Editing an antibody against an HMA domain

The target is a heavy-metal-associated (HMA) domain-containing protein from Actinomycetota, and the sequence used here may be just one domain of it. The binding site spans a helix and the neighbouring strands.

The target sequence: MTVVTETLQVSGIRCERCVERLAAALRDHDGLEGANANLMGVVTLSWDDERTDRGHLLDAMSRAGFHEVATAE

The starting antibody Fv: VH: QVQLQESGGGLVNLGGSMTLSCVASGFEFIVIDMSWVRQTPEKTLELVAAINPLLNKLYYPDTLKGRVTISRDNAKKTLYLQMSSLNFEDTALYYCARPLDLGFELGYWGQGTTVTVSS VL: DIELTQSPPSLPVSLGDQVSISCRSSQSLRYSNGNNNLHWYLQKPGQSPKLVIYKGSNRFSGVPDRFSGSGSGTDFTLKISRVAAEDLGLYFCSQVSFKSGTFGSGTKLEIK

In silico complex, binder last:
């Protein structure tokens, strides 16, 4: 098992209901081992890269209306 | 500022049950991981339970599975630990804790609440 | 499960000494991004544990630069140059992840 951890900026997280929708999008994703988010749109994902990958996780979030955004510098 | 206050400890009979509470403030309770860690009289630290609120995933060490339950009440911003079938090894100081940030390093700890299992 | 073997169990010192505490993991704690999932705590008498070093080598806010963490994978070291009175107490290494949470057995740093 190789764990990958990544922190992303994500659009669409504005309230507790948004957090519930994000949770529903990710809850049963095979290989996703941990996820944390704040109401500022920062999401940290930890996954087993033998069972899933970044693209599948982003697709799951995107289907629920949550899209990765570029980080400002 | 982050504050964590545990309560609900005390004396409990062998084989009994009890529920500990941790009232939280100063952060986004609904989205942050939370943990219960206990310290035995020998000063050993043991993770007792953890909850990832986003995935609704719960962690228990194998030795405790079946007799501990972690839960939370978002409206009261309170974390709970329910323990049953208590034995002498459960005598400890119980802390609630949360990560420093969105990682796993436990950066914030409460003062602890003591559970004593009596013979 | 991941085991953490911490040594020594006790470190009697004089103030000003340089000391090292070792923590060895039964499995690699290195993430694919290069970060190490190993943290160090200090518990002073009558207090809760306080974070000192996180992710192998990062000092927590307010921790003096006489503290340093090093190592990678399975072998980690906490070093204290010039031990001060406020550094005395019980030190723990720890790893917590999505599947696991473990603490080392502790190292008591005390005046000899």

Residues marked HC or LC belong to the binder's heavy or light chain, and unmarked ones to the target. Numbering runs sequentially along each chain, with no antibody scheme. All structures and outcomes here are computed, and none is confirmed by experiment. Each variant is built on the best design so far, the working design, and compared with it.

Does K to P at position 57, in HC CDR2, gain or lose affinity? It is predicted to lose affinity. The lysine hydrogen-bonds to the backbone of L32, whereas the proline variant cannot be placed reliably on the target. Proline has no hydrogen to donate and restricts the backbone, and either could matter.

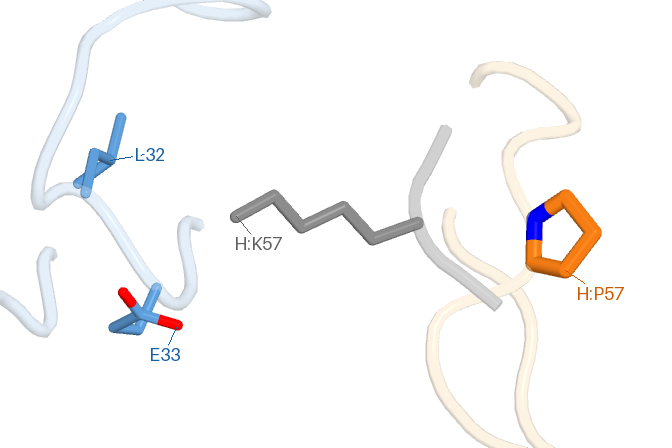
HC K to P at position 57 near L32 and E33, overlaid on the earlier pose, with the old side chain gray, the new one orange and target residues blue. In every panel, a dashed line is a polar contact in that particular model; the discussion ignores those that don't recur across predictions.

What does V to T at position 31, in HC CDR1, do to affinity? Nothing meaningful, by prediction. Valine rests against V19 and A37, while the similarly shaped but polar threonine only grazes N36 and A37. HC L102 also loses its backbone hydrogen bond to N36, yet these losses carry no clear cost.

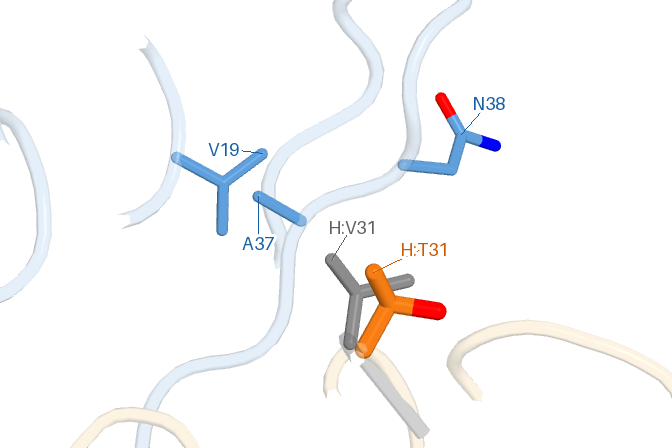
HC V to T at position 31, with V19, A37 and N38.

Would one expect weaker binding from L to V at position 54, in HC CDR2? No, comparable binding is expected. Leucine touches A23, A35 and N36, and the shorter valine keeps the two alanines. New contacts elsewhere, including HC F104 against S46, may offset the shorter reach.

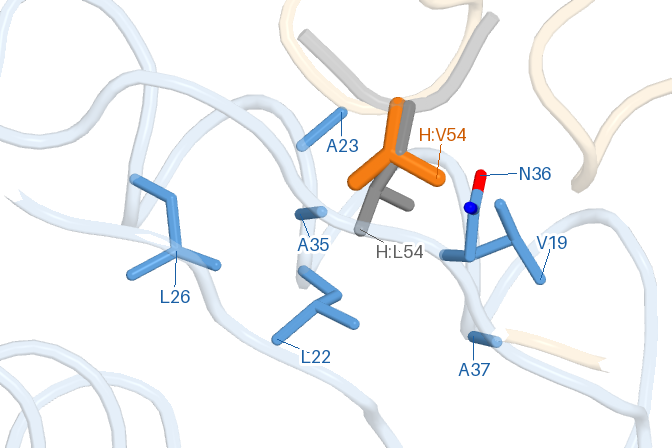
HC L to V at position 54, with A23, A35 and N36.

How does a variant fare with L to D at position 102, in HC CDR3, and Y to D at position 31, in LC CDR1? It fares far better in the prediction and becomes the working design. HC L102 lies against N36, A37 and V42, with a backbone hydrogen bond to N36; the aspartate instead touches T7 and bonds to it through its backbone. LC Y31 rests on T5, while its replacement only brushes V3, V4 and T5.

HC CDR1 shifts too: HC I30 trades E16 for V19, HC I32 meets N36, and HC V31 forms a backbone-to-backbone hydrogen bond with A37. A better seating of the loops may explain the gain, but neither edit can take the credit alone.

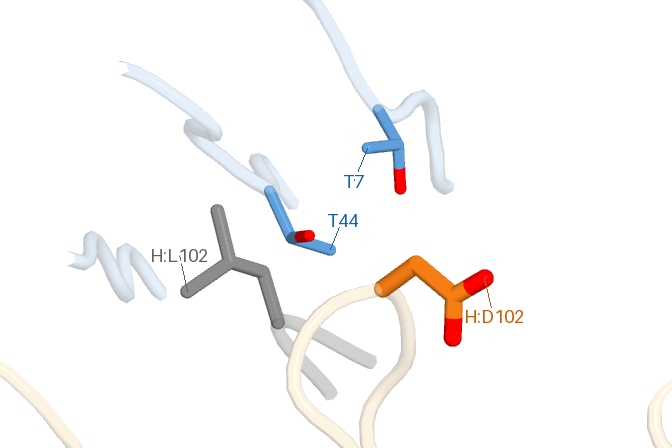
HC L to D at position 102 near T7 and T44, with the old binder overlaid on the new pose.

What is the verdict on D to N at position 102 with F to L at position 104, both in HC CDR3? Strongly detrimental to predicted binding. Asparagine keeps the backbone bond to T7 but loses the close packing there. The phenylalanine ring spreads across T5, G34, N36, T44, L45 and S46, whereas leucine reaches only T44. HC CDR2 also loses contacts with R27. The lost charge, the lost ring or both could be responsible.

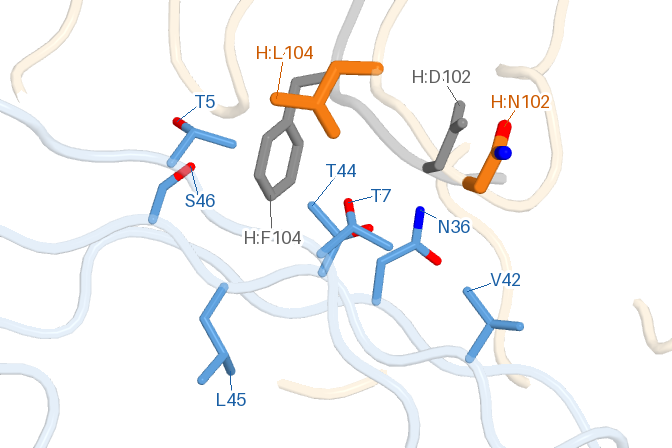
HC D to N at position 102 and F to L at position 104, with T5, T7, T44 and S46.

Does HC L to Q at position 54 gain or lose affinity? It loses a great deal of predicted affinity. Leucine sits against A23, A35 and N36 and now also has a backbone hydrogen bond to R27. With glutamine, no dependable binding arrangement emerges. A polar amide is probably a poor match for this largely nonpolar patch between helix and strand.

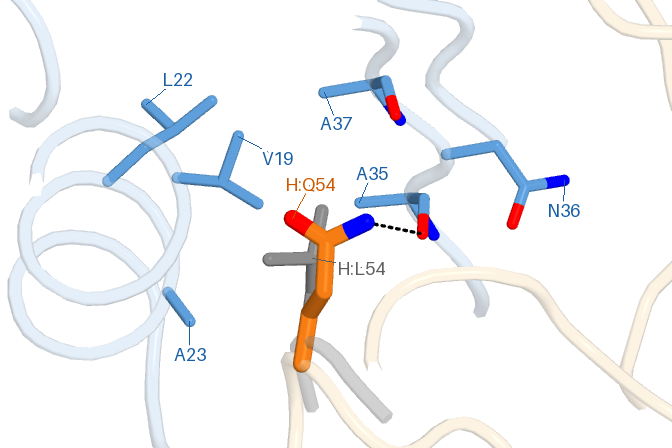
HC L to Q at position 54, with V19, A23, A35 and N36.

What does D to Y at position 33, in HC CDR1, do to affinity? It lowers predicted affinity sharply. Aspartate hydrogen-bonds to N36 through both backbone and side chain, and tyrosine keeps only the backbone bond. HC I32 and HC N52 also lose their hold on N36, and HC V31 its bond to A37. The large ring seems to disturb a whole polar network.

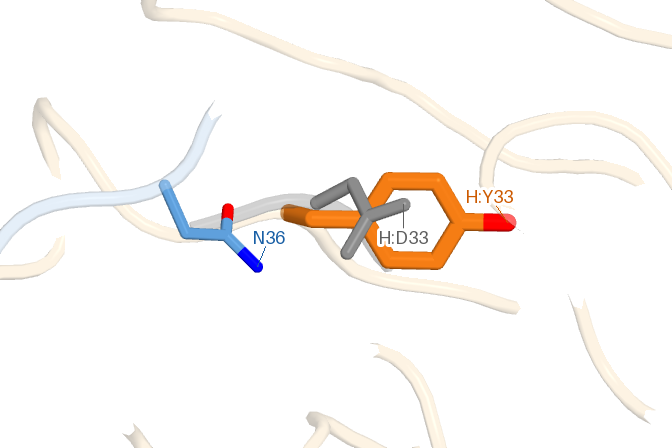
HC D to Y at position 33, with N36.

Would one expect weaker binding from G to V at position 103, in HC CDR3? Yes, weaker binding is expected. Glycine lightly skims T7, N36 and T44, and valine skims only T44. Nearby, HC D101 loses its hydrogen bonds to N38 and T44, and HC D102 its packing against T7. A branched side chain may be awkward at this point in the loop.

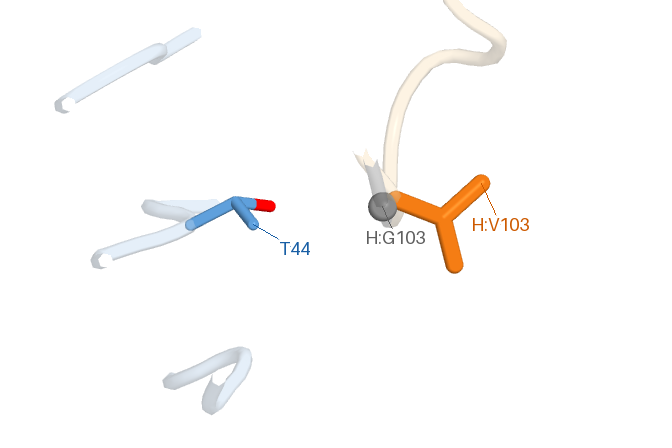
HC G to V at position 103, with T44.

How does HC V to A at position 31 fare? It is predicted to fare better, and the edit is carried forward. Alanine preserves valine's contacts with V19 and A37, including the backbone bond, while HC I30 regains E16. A methyl group appears to be enough here, and less bulk may let the loop settle against the helix.

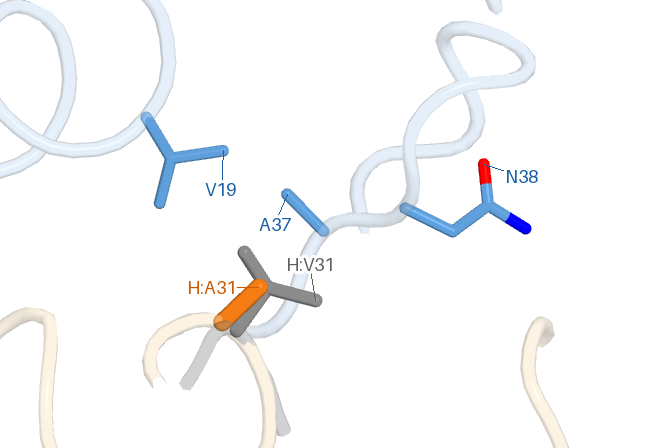
HC V to A at position 31, with V19, A37 and N38.

What is the verdict on N to F at position 52 with L to W at position 54, both in HC CDR2? Heavily detrimental, as modelled. Asparagine hydrogen-bonds to N36 and the backbone of A35, while phenylalanine finds no stable contact. Tryptophan extends leucine's reach to V19, L22, L26 and A37, but HC L55 loses L26 and G34, and HC I30 loses V19. Broken hydrogen bonds and crowding are both plausible causes.

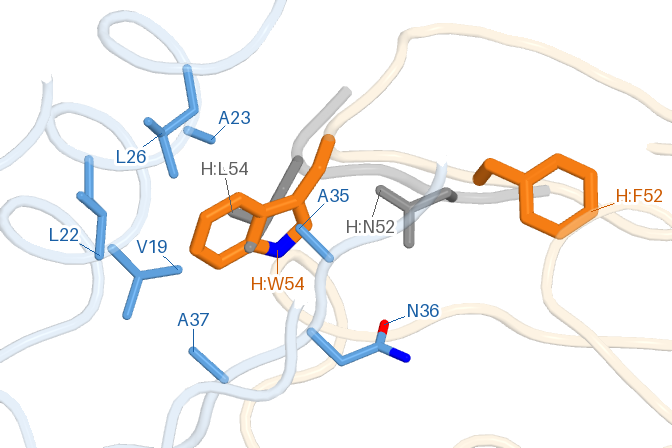
HC N to F at position 52 and L to W at position 54, with V19, L22, L26, A35 and N36.

Does HC F to Y at position 104 gain or lose affinity? Neither; predicted affinity is about unchanged. Phenylalanine covers T5, G34, T44, L45 and S46. Tyrosine packs only against T44, but its hydroxyl hydrogen-bonds to S46. That bond may help offset the lost packing and the loss of a salt bridge between LC K99 and E33.

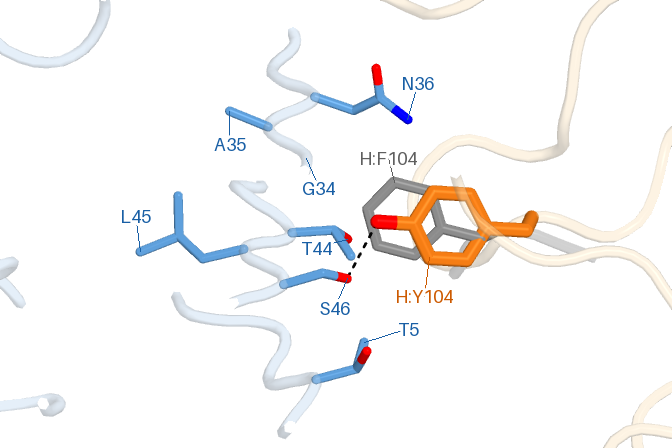
HC F to Y at position 104, with T5, T44 and S46.

What does N to R at position 33, in LC CDR1, do to affinity? Predicted affinity holds steady. Asparagine hydrogen-bonds to the backbone of T5. Arginine instead leans on V4 and forms a salt bridge with E6, but it also approaches the target's R54. Repulsion between those like charges, along with the lost bond, may cancel the benefit.

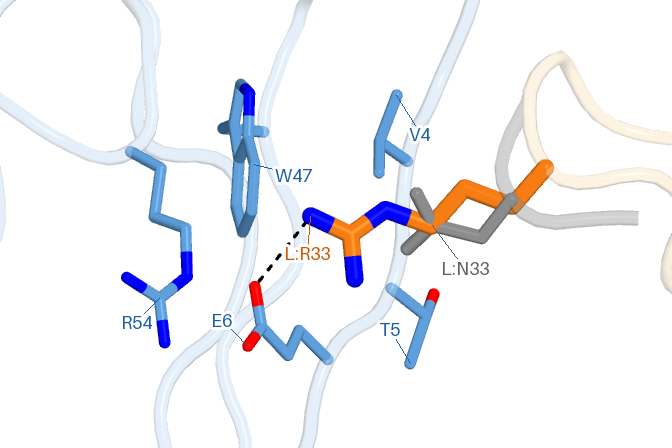
LC N to R at position 33, with the target's V4, T5, E6 and R54.

Would one expect weaker binding from LC D to S at position 31? No, similar binding is expected. Aspartate has only glancing contact with V3 and T5, and serine only with V3. The working design does not appear to depend on a negative charge at this peripheral position.

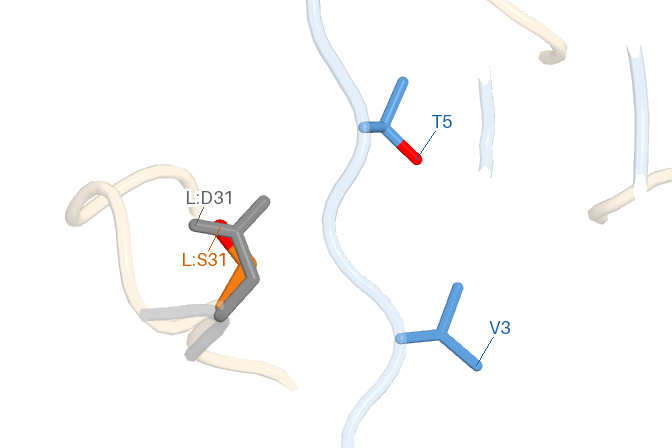
LC D to S at position 31, with V3 and T5.

How does the pair of HC edits L to I at position 55 and F to L at position 104 fare? About equally, in the prediction. In CDR2, isoleucine keeps leucine's contacts with L26, L32, E33 and G34 and exchanges A35 for R27. In CDR3, leucine retains only T5 and T44 from the ring's broad footprint. Since leucine is tolerated here, suspicion for the earlier paired loss shifts toward HC D to N at position 102, though that edit is not tested alone.

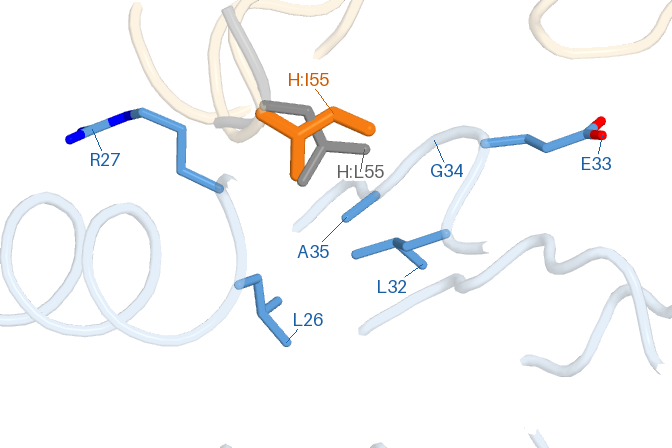
HC L to I at position 55, with L26, R27, L32, E33, G34 and A35.

What is the verdict on HC I to S at position 30 with HC L to S at position 54? Very detrimental to computed binding. The isoleucine lies along E16 and V19, and the leucine against A23, A35 and N36. With both replaced, the binder has no convincing placement. Small polar serines probably strip away too much of the nonpolar surface facing the helix, though their shares of the loss cannot be separated.

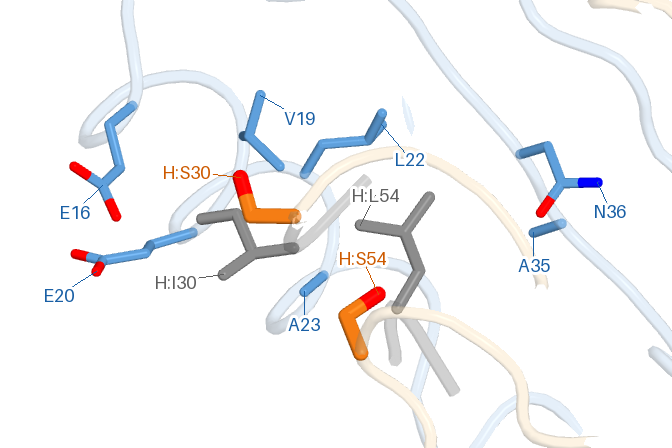
HC I to S at position 30 and L to S at position 54, overlaid on the earlier pose, with E16, V19, A23 and A35.

Does HC L to I at position 54 gain or lose affinity? It gains predicted affinity and joins the working design. Isoleucine keeps A23, A35 and N36, adds V19, and makes a backbone hydrogen bond to R27. HC P53 also bonds to R27, and HC I30 reaches E20. Moving the branch nearer the backbone, with no change in size, seems to improve the fit.

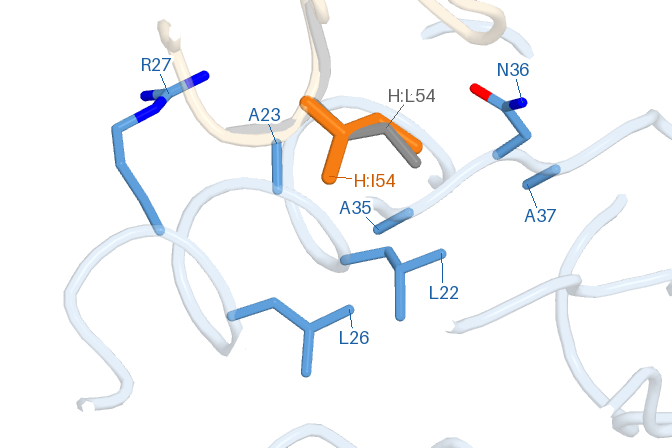
HC L to I at position 54, with A23, R27, A35 and N36.

What does HC G to A at position 103 do to affinity? Nothing appreciable is predicted. Alanine faintly touches T7 and T44, as glycine does, but no longer N36. HC D101 loses its bonds to N38 and T44, just as with valine, so those losses alone do not explain valine's penalty. The position may simply accept a methyl group more easily than a branch.

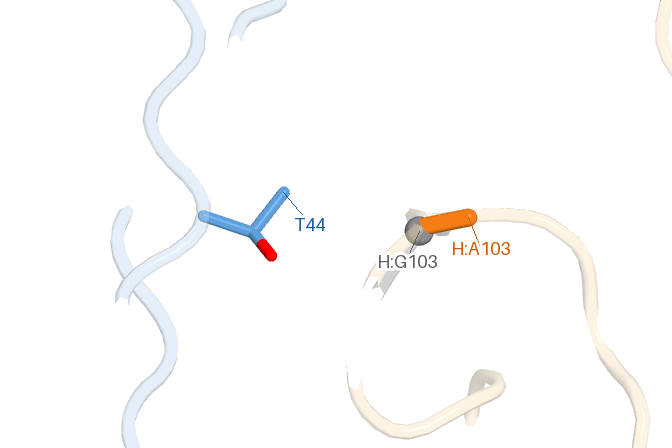
HC G to A at position 103, with T44.

Would one expect weaker binding from HC I to F at position 54? Yes, much weaker binding is expected. Compared with isoleucine, the ring adds L22 and A37 and gives up N36. Meanwhile HC A31 loses V19, and HC P53 its bond to R27. As may be true of tryptophan, the ring seems to reach further at its neighbours' expense.

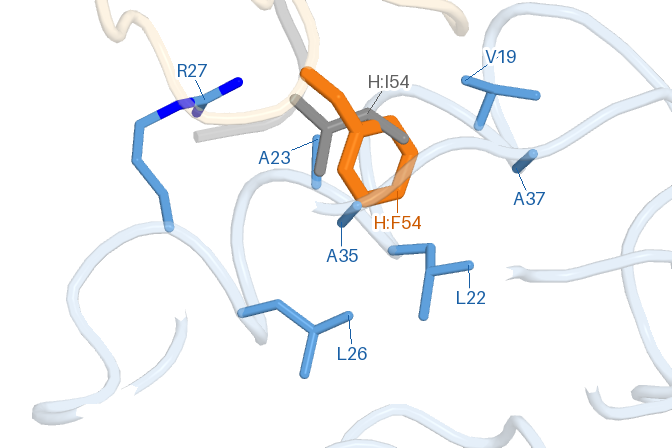
HC I to F at position 54, with V19, L22, A23, A35 and A37.

The best design overall carries HC V to A at position 31, HC L to I at position 54, HC L to D at position 102 and LC Y to D at position 31. It is predicted to bind far better than the start, and its interface is modelled with confidence.

The final sequence: VH: QVQLQESGGGLVNLGGSMTLSCVASGFEFIAIDMSWVRQTPEKTLELVAAINPILNKLYYPDTLKGRVTISRDNAKKTLYLQMSSLNFEDTALYYCARPLDDGFELGYWGQGTTVTVSS VL: DIELTQSPPSLPVSLGDQVSISCRSSQSLRDSNGNNNLHWYLQKPGQSPKLVIYKGSNRFSGVPDRFSGSGSGTDFTLKISRVAAEDLGLYFCSQVSFKSGTFGSGTKLEIK

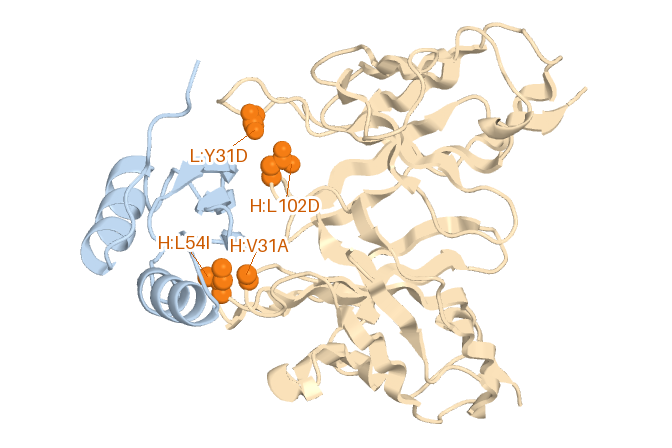
The final complex, with the target pale blue, the binder pale orange and side chains that differ from the start as orange spheres.

For this target, the predictions favor a heavy chain that combines compact nonpolar packing on the helix with hydrogen bonds along the adjacent strand. The patch around V19, A23 and A35 suits a medium aliphatic side chain at HC 54, ideally isoleucine. Beside it, they favor alanine at HC 31, with HC I30 retained and leucine or isoleucine at HC 55. N36 is best met by the small polar HC D33 and HC N52, and the backbone of L32 by HC K57.

In HC CDR3, they favor aspartate at 102 near T7, although the evidence comes from paired edits, and glycine or alanine at 103. HC 104 and LC positions 31 and 33 leave more freedom. The things to avoid are polar or aromatic side chains at HC 54, rings in the network around N36, proline at HC 57 and branching at HC 103.